Scientist: The target is large ribosomal subunit protein uL13 from Bacteria candidate phyla, possibly a single domain of it.

Target sequence: MKRQSHTIDASGQVLGRMATKIAVLLQGKQKPHFVRYQDMGDFVVVKNVEKMKITGKKIGQKKYYYHSGYLGGLKELPLKKLFKKNPIEVLKKAIYGMLPKNKLRAKQIKRLKFE

Starting nanobody, numbered sequentially along the chain: EVQLVESGGGLVQPGGSLRLSCAASGRSLSDYNMAWFRQAPGQEREFVAGIIQRYGSILYADSVRGRFTNSRDNSKNTLYLQMNSLRAEDTAVYYCAALDPRYYFDERPFFKNGYWGQGTLVTVSS

A model of the two together, with the target as the first chain:
């Protein structure tokens, strides 16, 4: 079955709901012949990621981690601050956490593109 | 029951542009999987572009990707197809179609269970 390329406009969409929808498409789970052991996922292109909404308790509670350099080790950053700095990374991390932890995950996330 | 009326077809030179409209009535187009199909003389209808209701994602046939833009305006209950860089091979009758989103988004469910407009002719000729 041919891989399709989906275009999604993030403007006004809530992070959690959108991330769930994208994760389904990247896995190919929407397809009637879906099987878990085959790489059946589609491409997804997300537009206007900076215009997405992060609502409720997530913006105040969620924290993300990054490395600060050779000697600094792991640091944490509030979701609100990370979203202002790099909204693409916020959505990408949310989607990655929703993908099954298997050998296909790396291939699936590589099909996620941003404009 | 949804009713669909296409408009905006016409004669255009190669490299030109046209914008097709599909006005929906009876039901909101946001309740359906929506698609544009086209049929050239002597050929079967082929998929051009679509919007999957459940995901809000837009799909394009490879032959039109980058040249056509599919969009909708829910306040006007209208689906649009902006066609740029038109070629002779784009000459066809263009159809708007709606499909109950319980069906998988694919050509066969559209042909079997879809609601269709009457079509609008696009001719690309010098």
């Amino acid at each position: 079955m041919k891989r399709q390329s989906h275009t999604i406009d993030a403007s006004g969409q809530v992070l959690g709901r959108m991330a769930t929808k994208i994760a389904v498409l990247l896995q190919g789970k929407q397809k009637p012949h879906f099987v878990r052991y085959q790489d059946m996922g589609d491409f997804v292109v997300v537009k206007n990621v900076e215009k997405m909404k992060i609502t409720g308790k997530k913006i105040g509670q969620k924290k993300y981690y990054y490395h600060s350099g050779y000697l600094g080790g792991l640091k944490e950053l509030p979701l609100k601050k990370l979203f202002k700095k790099n909204p693409i990374e916020v959505l990408k991390k949310a989607i990655y956490g929703m993908l099954p932890k298997n050998k296909l995950r790396a291939k699936q996330i590589k099909r996620l593109k941003f404009e | 029951e949804v009713q669909l009326v296409e408009s905006g077809g016409g004669l255009v030179q190669p490299g030109g542009s046209l914008r097709l409209s599909c006005a929906a009535s009876g039901r909101s187009l946001s309740d359906y999987n929506m698609a544009w199909f086209r049929q050239a003389p002597g050929q079967e209808r082929e998929f051009v572009a679509g919007i999957i209701q459940r995901y809000g994602s837009i799909l394009y046939a490879d032959s039109v990707r980058g040249r056509f833009t599919n969009s909708r305006d829910n306040s006007k209950n209208t689906l649009y197809l902006q066609m740029n860089s038109l070629r002779a091979e784009d000459t066809a009758v263009y159809y708007c179609a709606a499909l109950d989103p319980r069906y998988y988004f694919d050509e066969r469910p559209f042909f079997k269970n879809g609601y269709w407009g009457q079509g609008t002719l696009v001719t690309v000729s010098s």

Colleague: All structures and binding effects here are computed, and only experiments could confirm them.

Scientist: The first round is p.Tyr55Arg, in the binder's CDR2. Tyr55 lies against the target's helical Lys21, Val24 and Leu25, and the loop residue Gln30. What happens?

Colleague: The mutation is predicted to be severely damaging, and no reliable bound arrangement emerges. Arginine probably fits poorly because it replaces a flat ring with a flexible, positive chain, on a largely nonpolar patch that already includes a lysine.

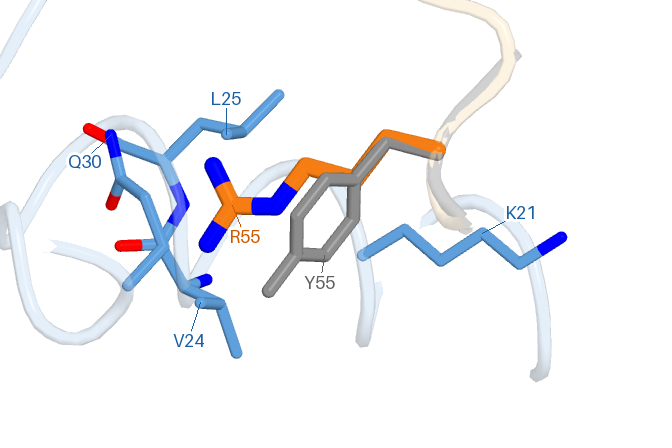
The p.Tyr55Arg variant overlaid on the parent's pose near target Lys21, Val24, Leu25 and Gln30, with the old side chain gray, the new one orange and target residues blue. Each close-up shows one of several predicted models, with close polar atoms joined by dashes; the text follows the consensus of the predictions, so the two can differ.

Scientist: Binder Leu59, also in CDR2, rests on Gln4 and His6 in a target strand. How does p.Leu59Phe fare?

Colleague: It is expected to hurt badly. The model cannot place this variant with confidence. Phenylalanine is still hydrophobic, so the trouble may be the size and shape of its rigid ring.

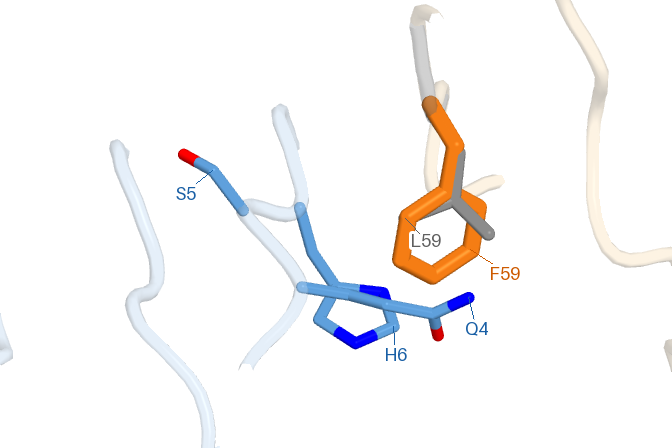
The p.Leu59Phe variant superimposed on the parent's pose, beside target Gln4, Ser5 and His6.

Scientist: And p.Leu59His, replacing the same leucine over target Gln4 and His6?

Colleague: That variant is far less likely to bind, by the model, and its position is also uncertain. A polar ring and a nonpolar one both fare poorly, which suggests a preference for leucine's branched, aliphatic shape.

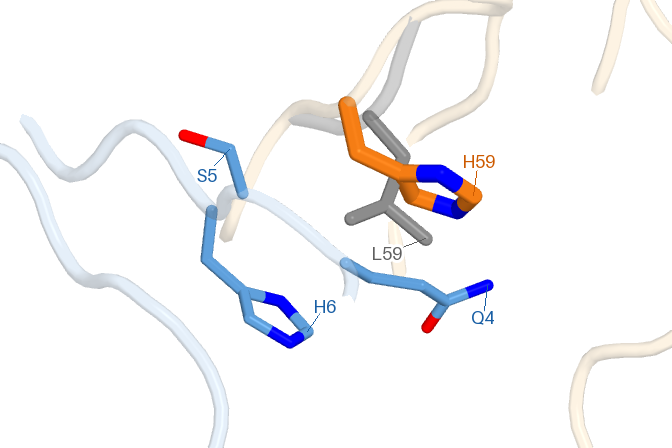
The p.Leu59His variant laid over the parent's pose, with target Gln4, Ser5 and His6.

Scientist: Arg54 in the binder's CDR2 only grazes target Lys21. What does p.Arg54Trp do?

Colleague: It is predicted to diminish binding sharply, leaving no dependable pose. Losing such a marginal contact doesn't explain that. Perhaps the bulky indole disturbs the loop next to binder Tyr55.

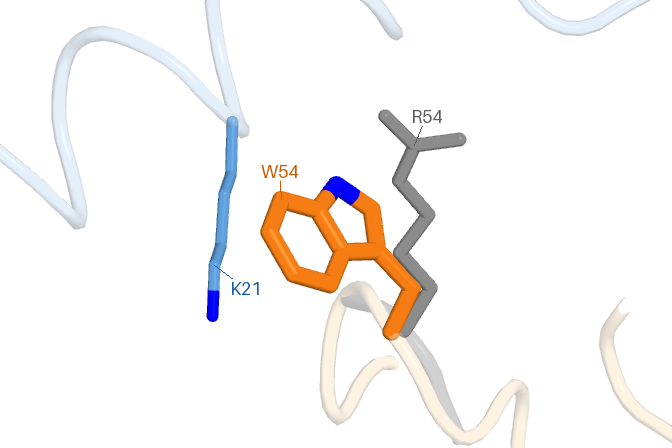
A close-up of p.Arg54Trp with target Lys21.

Scientist: Next is p.Ser57Asp. This CDR2 serine hydrogen-bonds to target His6 and sits against both His6 and Ile8.

Colleague: The change is predicted to be strongly deleterious, with no convincing complex. Serine can make a polar contact in very little space. Aspartate is larger, and its charge would probably be costly to bury beside the target's isoleucine.

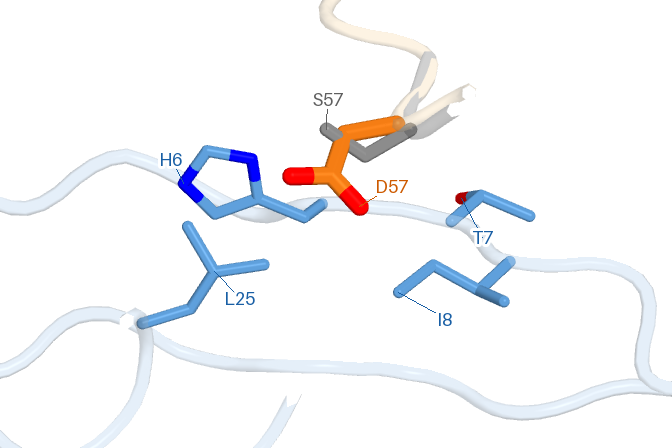
The p.Ser57Asp variant overlaid on the parent's pose, near target His6, Thr7, Ile8 and Leu25.

Scientist: Ile58 in the binder's CDR2 shares a backbone-to-backbone hydrogen bond with target Thr7. What about p.Ile58Pro?

Colleague: Proline is expected to hurt greatly, and the model finds no trustworthy placement. It lacks an amide hydrogen and restricts the backbone, so it probably disrupts pairing with the target strand.

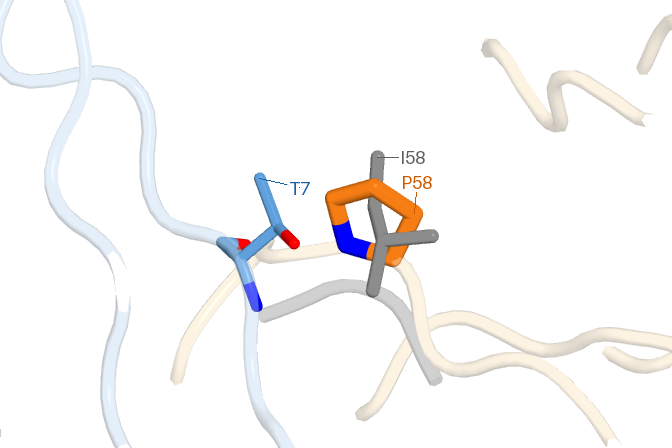
The p.Ile58Pro variant superimposed on the parent's pose, beside target Thr7.

Scientist: Back at binder Ser57, with its hydrogen bond to target His6 and contact with Ile8, how does p.Ser57His do?

Colleague: It is predicted to be very damaging, again without a reliable pose. Histidine and aspartate can both form hydrogen bonds, but both are bigger than serine. Limited room is a plausible common cause.

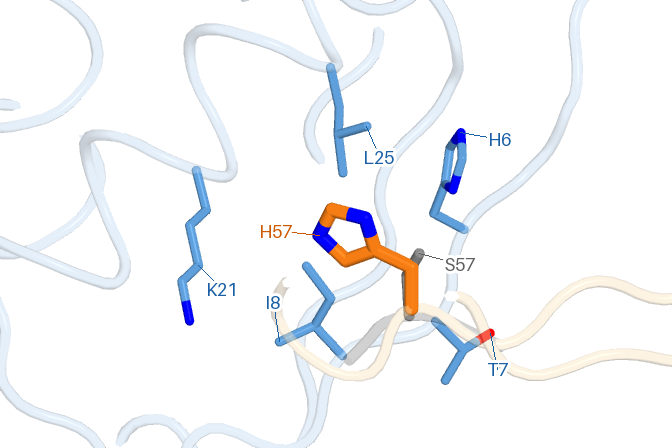
The p.Ser57His variant laid over the parent's pose, among target His6, Thr7, Ile8, Lys21 and Leu25.

Scientist: Ser28, in the binder's CDR1, makes no consistent contact with the target. What comes of p.Ser28Thr?

Colleague: The mutation is predicted to be beneficial, so this variant becomes the parent sequence. Thr28 has no consistent target contact either, leaving the gain unexplained by the interface. The extra methyl group might influence the loop's shape.

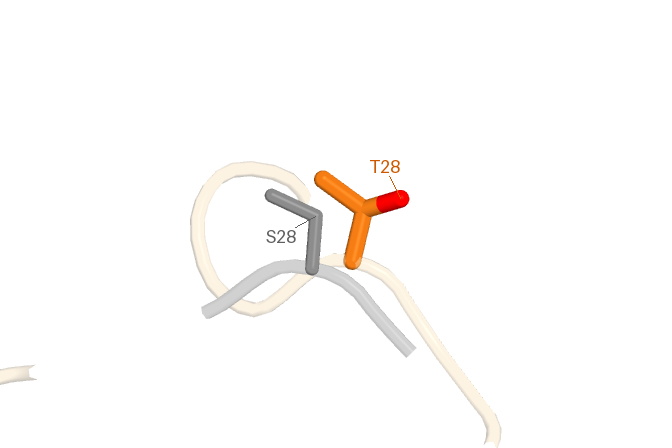
A close-up of p.Ser28Thr, with no target residue near enough to draw.

Scientist: On that parent comes p.Ile58Glu, at the binder position whose backbone pairs with target Thr7. What is the result?

Colleague: It is predicted to boost binding and is carried forward alongside p.Ser28Thr. Glu58 keeps the backbone bond to Thr7. Elsewhere, binder Tyr104 gains contact with target Met1, and binder Phe105 forms a backbone hydrogen bond with target Gln4, while a salt bridge between binder Asp62 and target Lys2 disappears. Unlike proline, glutamate preserves an ordinary backbone. The benefit may come from those changes elsewhere, since its side chain gains no evident partner.

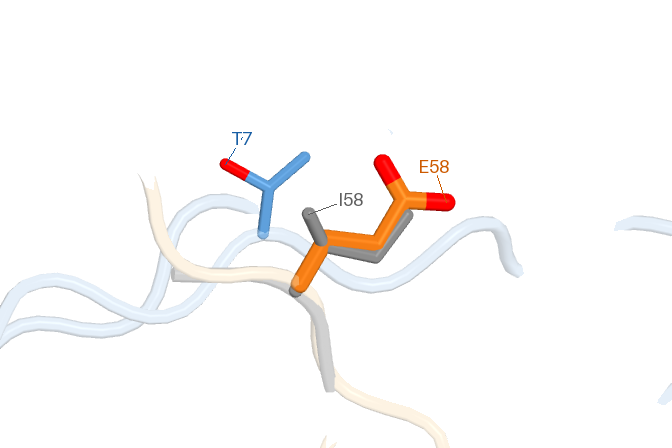
A close-up of p.Ile58Glu with target Thr7.

Scientist: Now p.Tyr55Glu, replacing the binder ring that covers target Lys21, Val24, Leu25 and Gln30?

Colleague: By the model, this variant is much less likely to bind than the parent sequence, and it has no well-defined pose. Any attraction to Lys21 apparently cannot make up for losing the ring. Both charges fare badly here, consistent with a need for nonpolar packing.

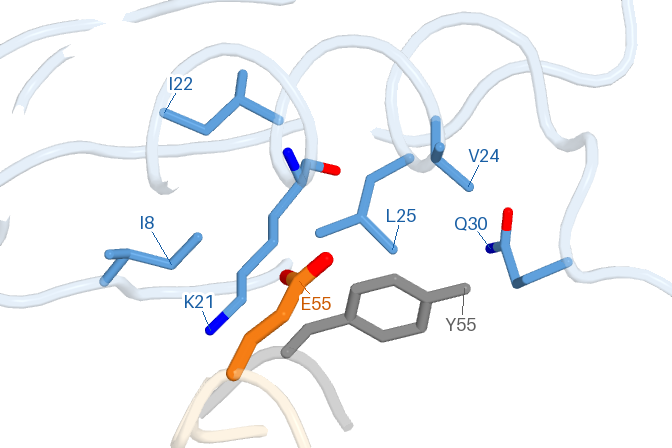
The p.Tyr55Glu variant overlaid on the parent's pose, near target Ile8, Lys21, Ile22, Val24, Leu25 and Gln30.

Scientist: What about p.Tyr55Phe, which removes the hydroxyl from that tyrosine on the same four target residues?

Colleague: It is predicted to be advantageous, and it joins the other two mutations in the parent sequence. Phe55 keeps all of those contacts, although binder Tyr104 loses touch with target Met1. The ring seems to do the work, and dropping a hydroxyl that has no evident hydrogen-bond partner may make it easier to bury.

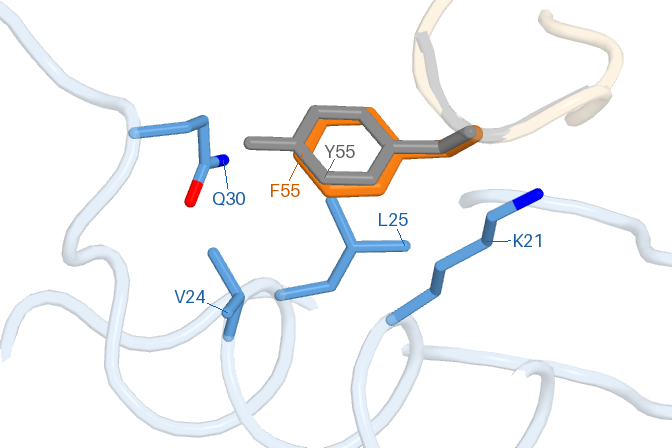
A close-up of p.Tyr55Phe against target Lys21, Val24, Leu25 and Gln30.

Scientist: With binder Phe55 now on target Lys21, Val24, Leu25 and Gln30, how does p.Phe55Gln compare?

Colleague: Glutamine is predicted to diminish binding greatly, and no credible pose remains. Avoiding a charge appears insufficient, since a neutral amide still lacks the ring's broad hydrophobic face.

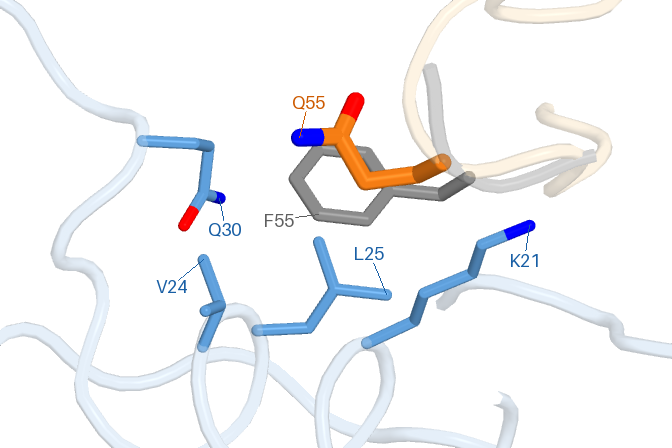
A close-up of p.Phe55Gln with target Lys21, Val24, Leu25 and Gln30.

Scientist: Ile52, in the binder's CDR2, just brushes target Gln4 and His6. What does p.Ile52Tyr bring?

Colleague: It is predicted to be highly deleterious. The binder shifts on the target, and Tyr52 meets target Gln30 while binder Phe55 loses its contact with that residue. The larger side chain seems to win its new contact at the expense of the existing fit.

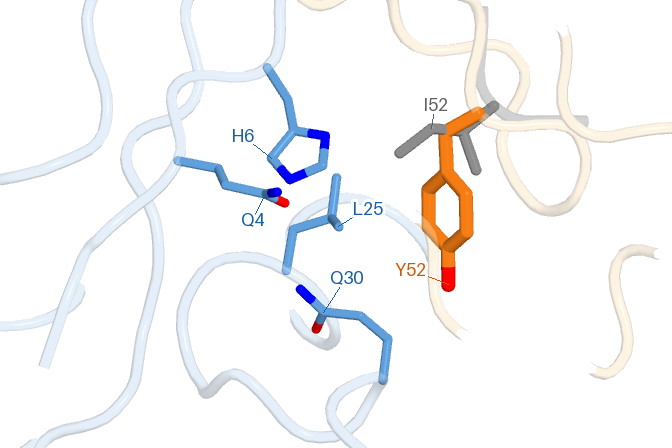
A close-up of p.Ile52Tyr with target Gln4, His6, Leu25 and Gln30.

Scientist: Then p.Phe55Leu, swapping the binder's ring on target Lys21, Val24, Leu25 and Gln30 for an aliphatic side chain?

Colleague: That is expected to hurt considerably. Leu55 still reaches Leu25 and Gln30, but no longer Lys21 or Val24. Hydrophobicity alone seems inadequate, as spanning the patch probably takes an aromatic ring.

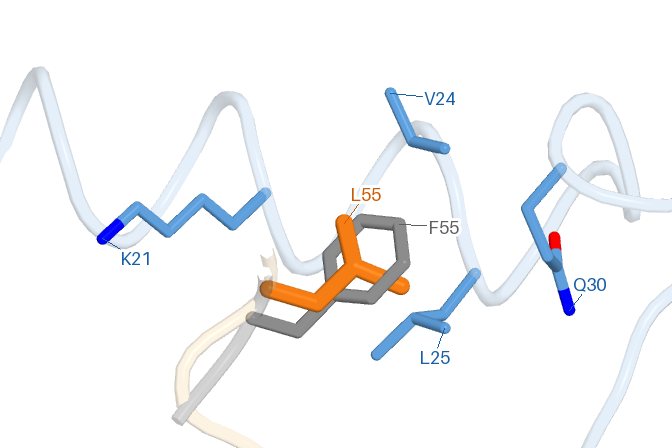
A close-up of p.Phe55Leu beside target Lys21, Val24, Leu25 and Gln30.

Scientist: In the binder's CDR3, Tyr104 lies along the target loop at Gln30, Lys31 and Pro32. How does p.Tyr104Trp fare?

Colleague: The variant is far less likely to bind, by the model. Trp104 touches the same loop residues, but the backbone hydrogen bond between binder Phe105 and target Gln4 is lost. The larger ring may nudge its neighbor out of position, though that bond alone may not explain so large a drop.

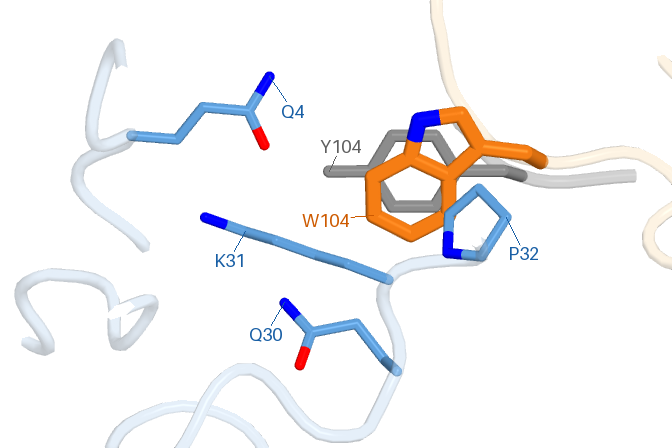
A close-up of p.Tyr104Trp with target Gln4, Gln30, Lys31 and Pro32.

Scientist: Which design comes out best overall?

Colleague: The one carrying p.Ser28Thr + p.Tyr55Phe + p.Ile58Glu. It is predicted to be far more likely to bind than the starting nanobody, and its interface is modelled with confidence.

Its sequence is: EVQLVESGGGLVQPGGSLRLSCAASGRTLSDYNMAWFRQAPGQEREFVAGIIQRFGSELYADSVRGRFTNSRDNSKNTLYLQMNSLRAEDTAVYYCAALDPRYYFDERPFFKNGYWGQGTLVTVSS

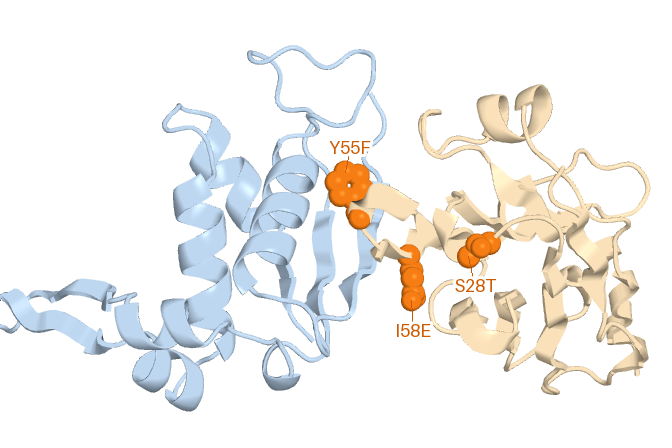
The whole final complex, with the target pale blue, the binder pale orange and the side chains that differ from the start as orange spheres.

Scientist: So what does this target want from a binder?

Colleague: The predictions favor an aromatic ring at binder position 55, preferably phenylalanine, spanning target Lys21, Val24, Leu25 and Gln30. Along the target strand, they favor a small serine at binder position 57 for His6 and Ile8, a backbone at 58 that can pair with Thr7, and leucine at 59 over Gln4 and His6. Glutamate is preferred to isoleucine at 58, and threonine to serine at 28, though neither preference traces to a direct side-chain contact. In CDR3, binder Tyr104 covers target Gln30, Lys31 and Pro32, while binder Phe105 adds a backbone hydrogen bond with target Gln4.

On the binder, the predictions argue against charged, amide or leucine side chains at 55, larger residues at 57 and proline at 58. They also disfavor adding aromatic bulk at 52, 54, 59 or 104, even where the original residue hardly meets the target.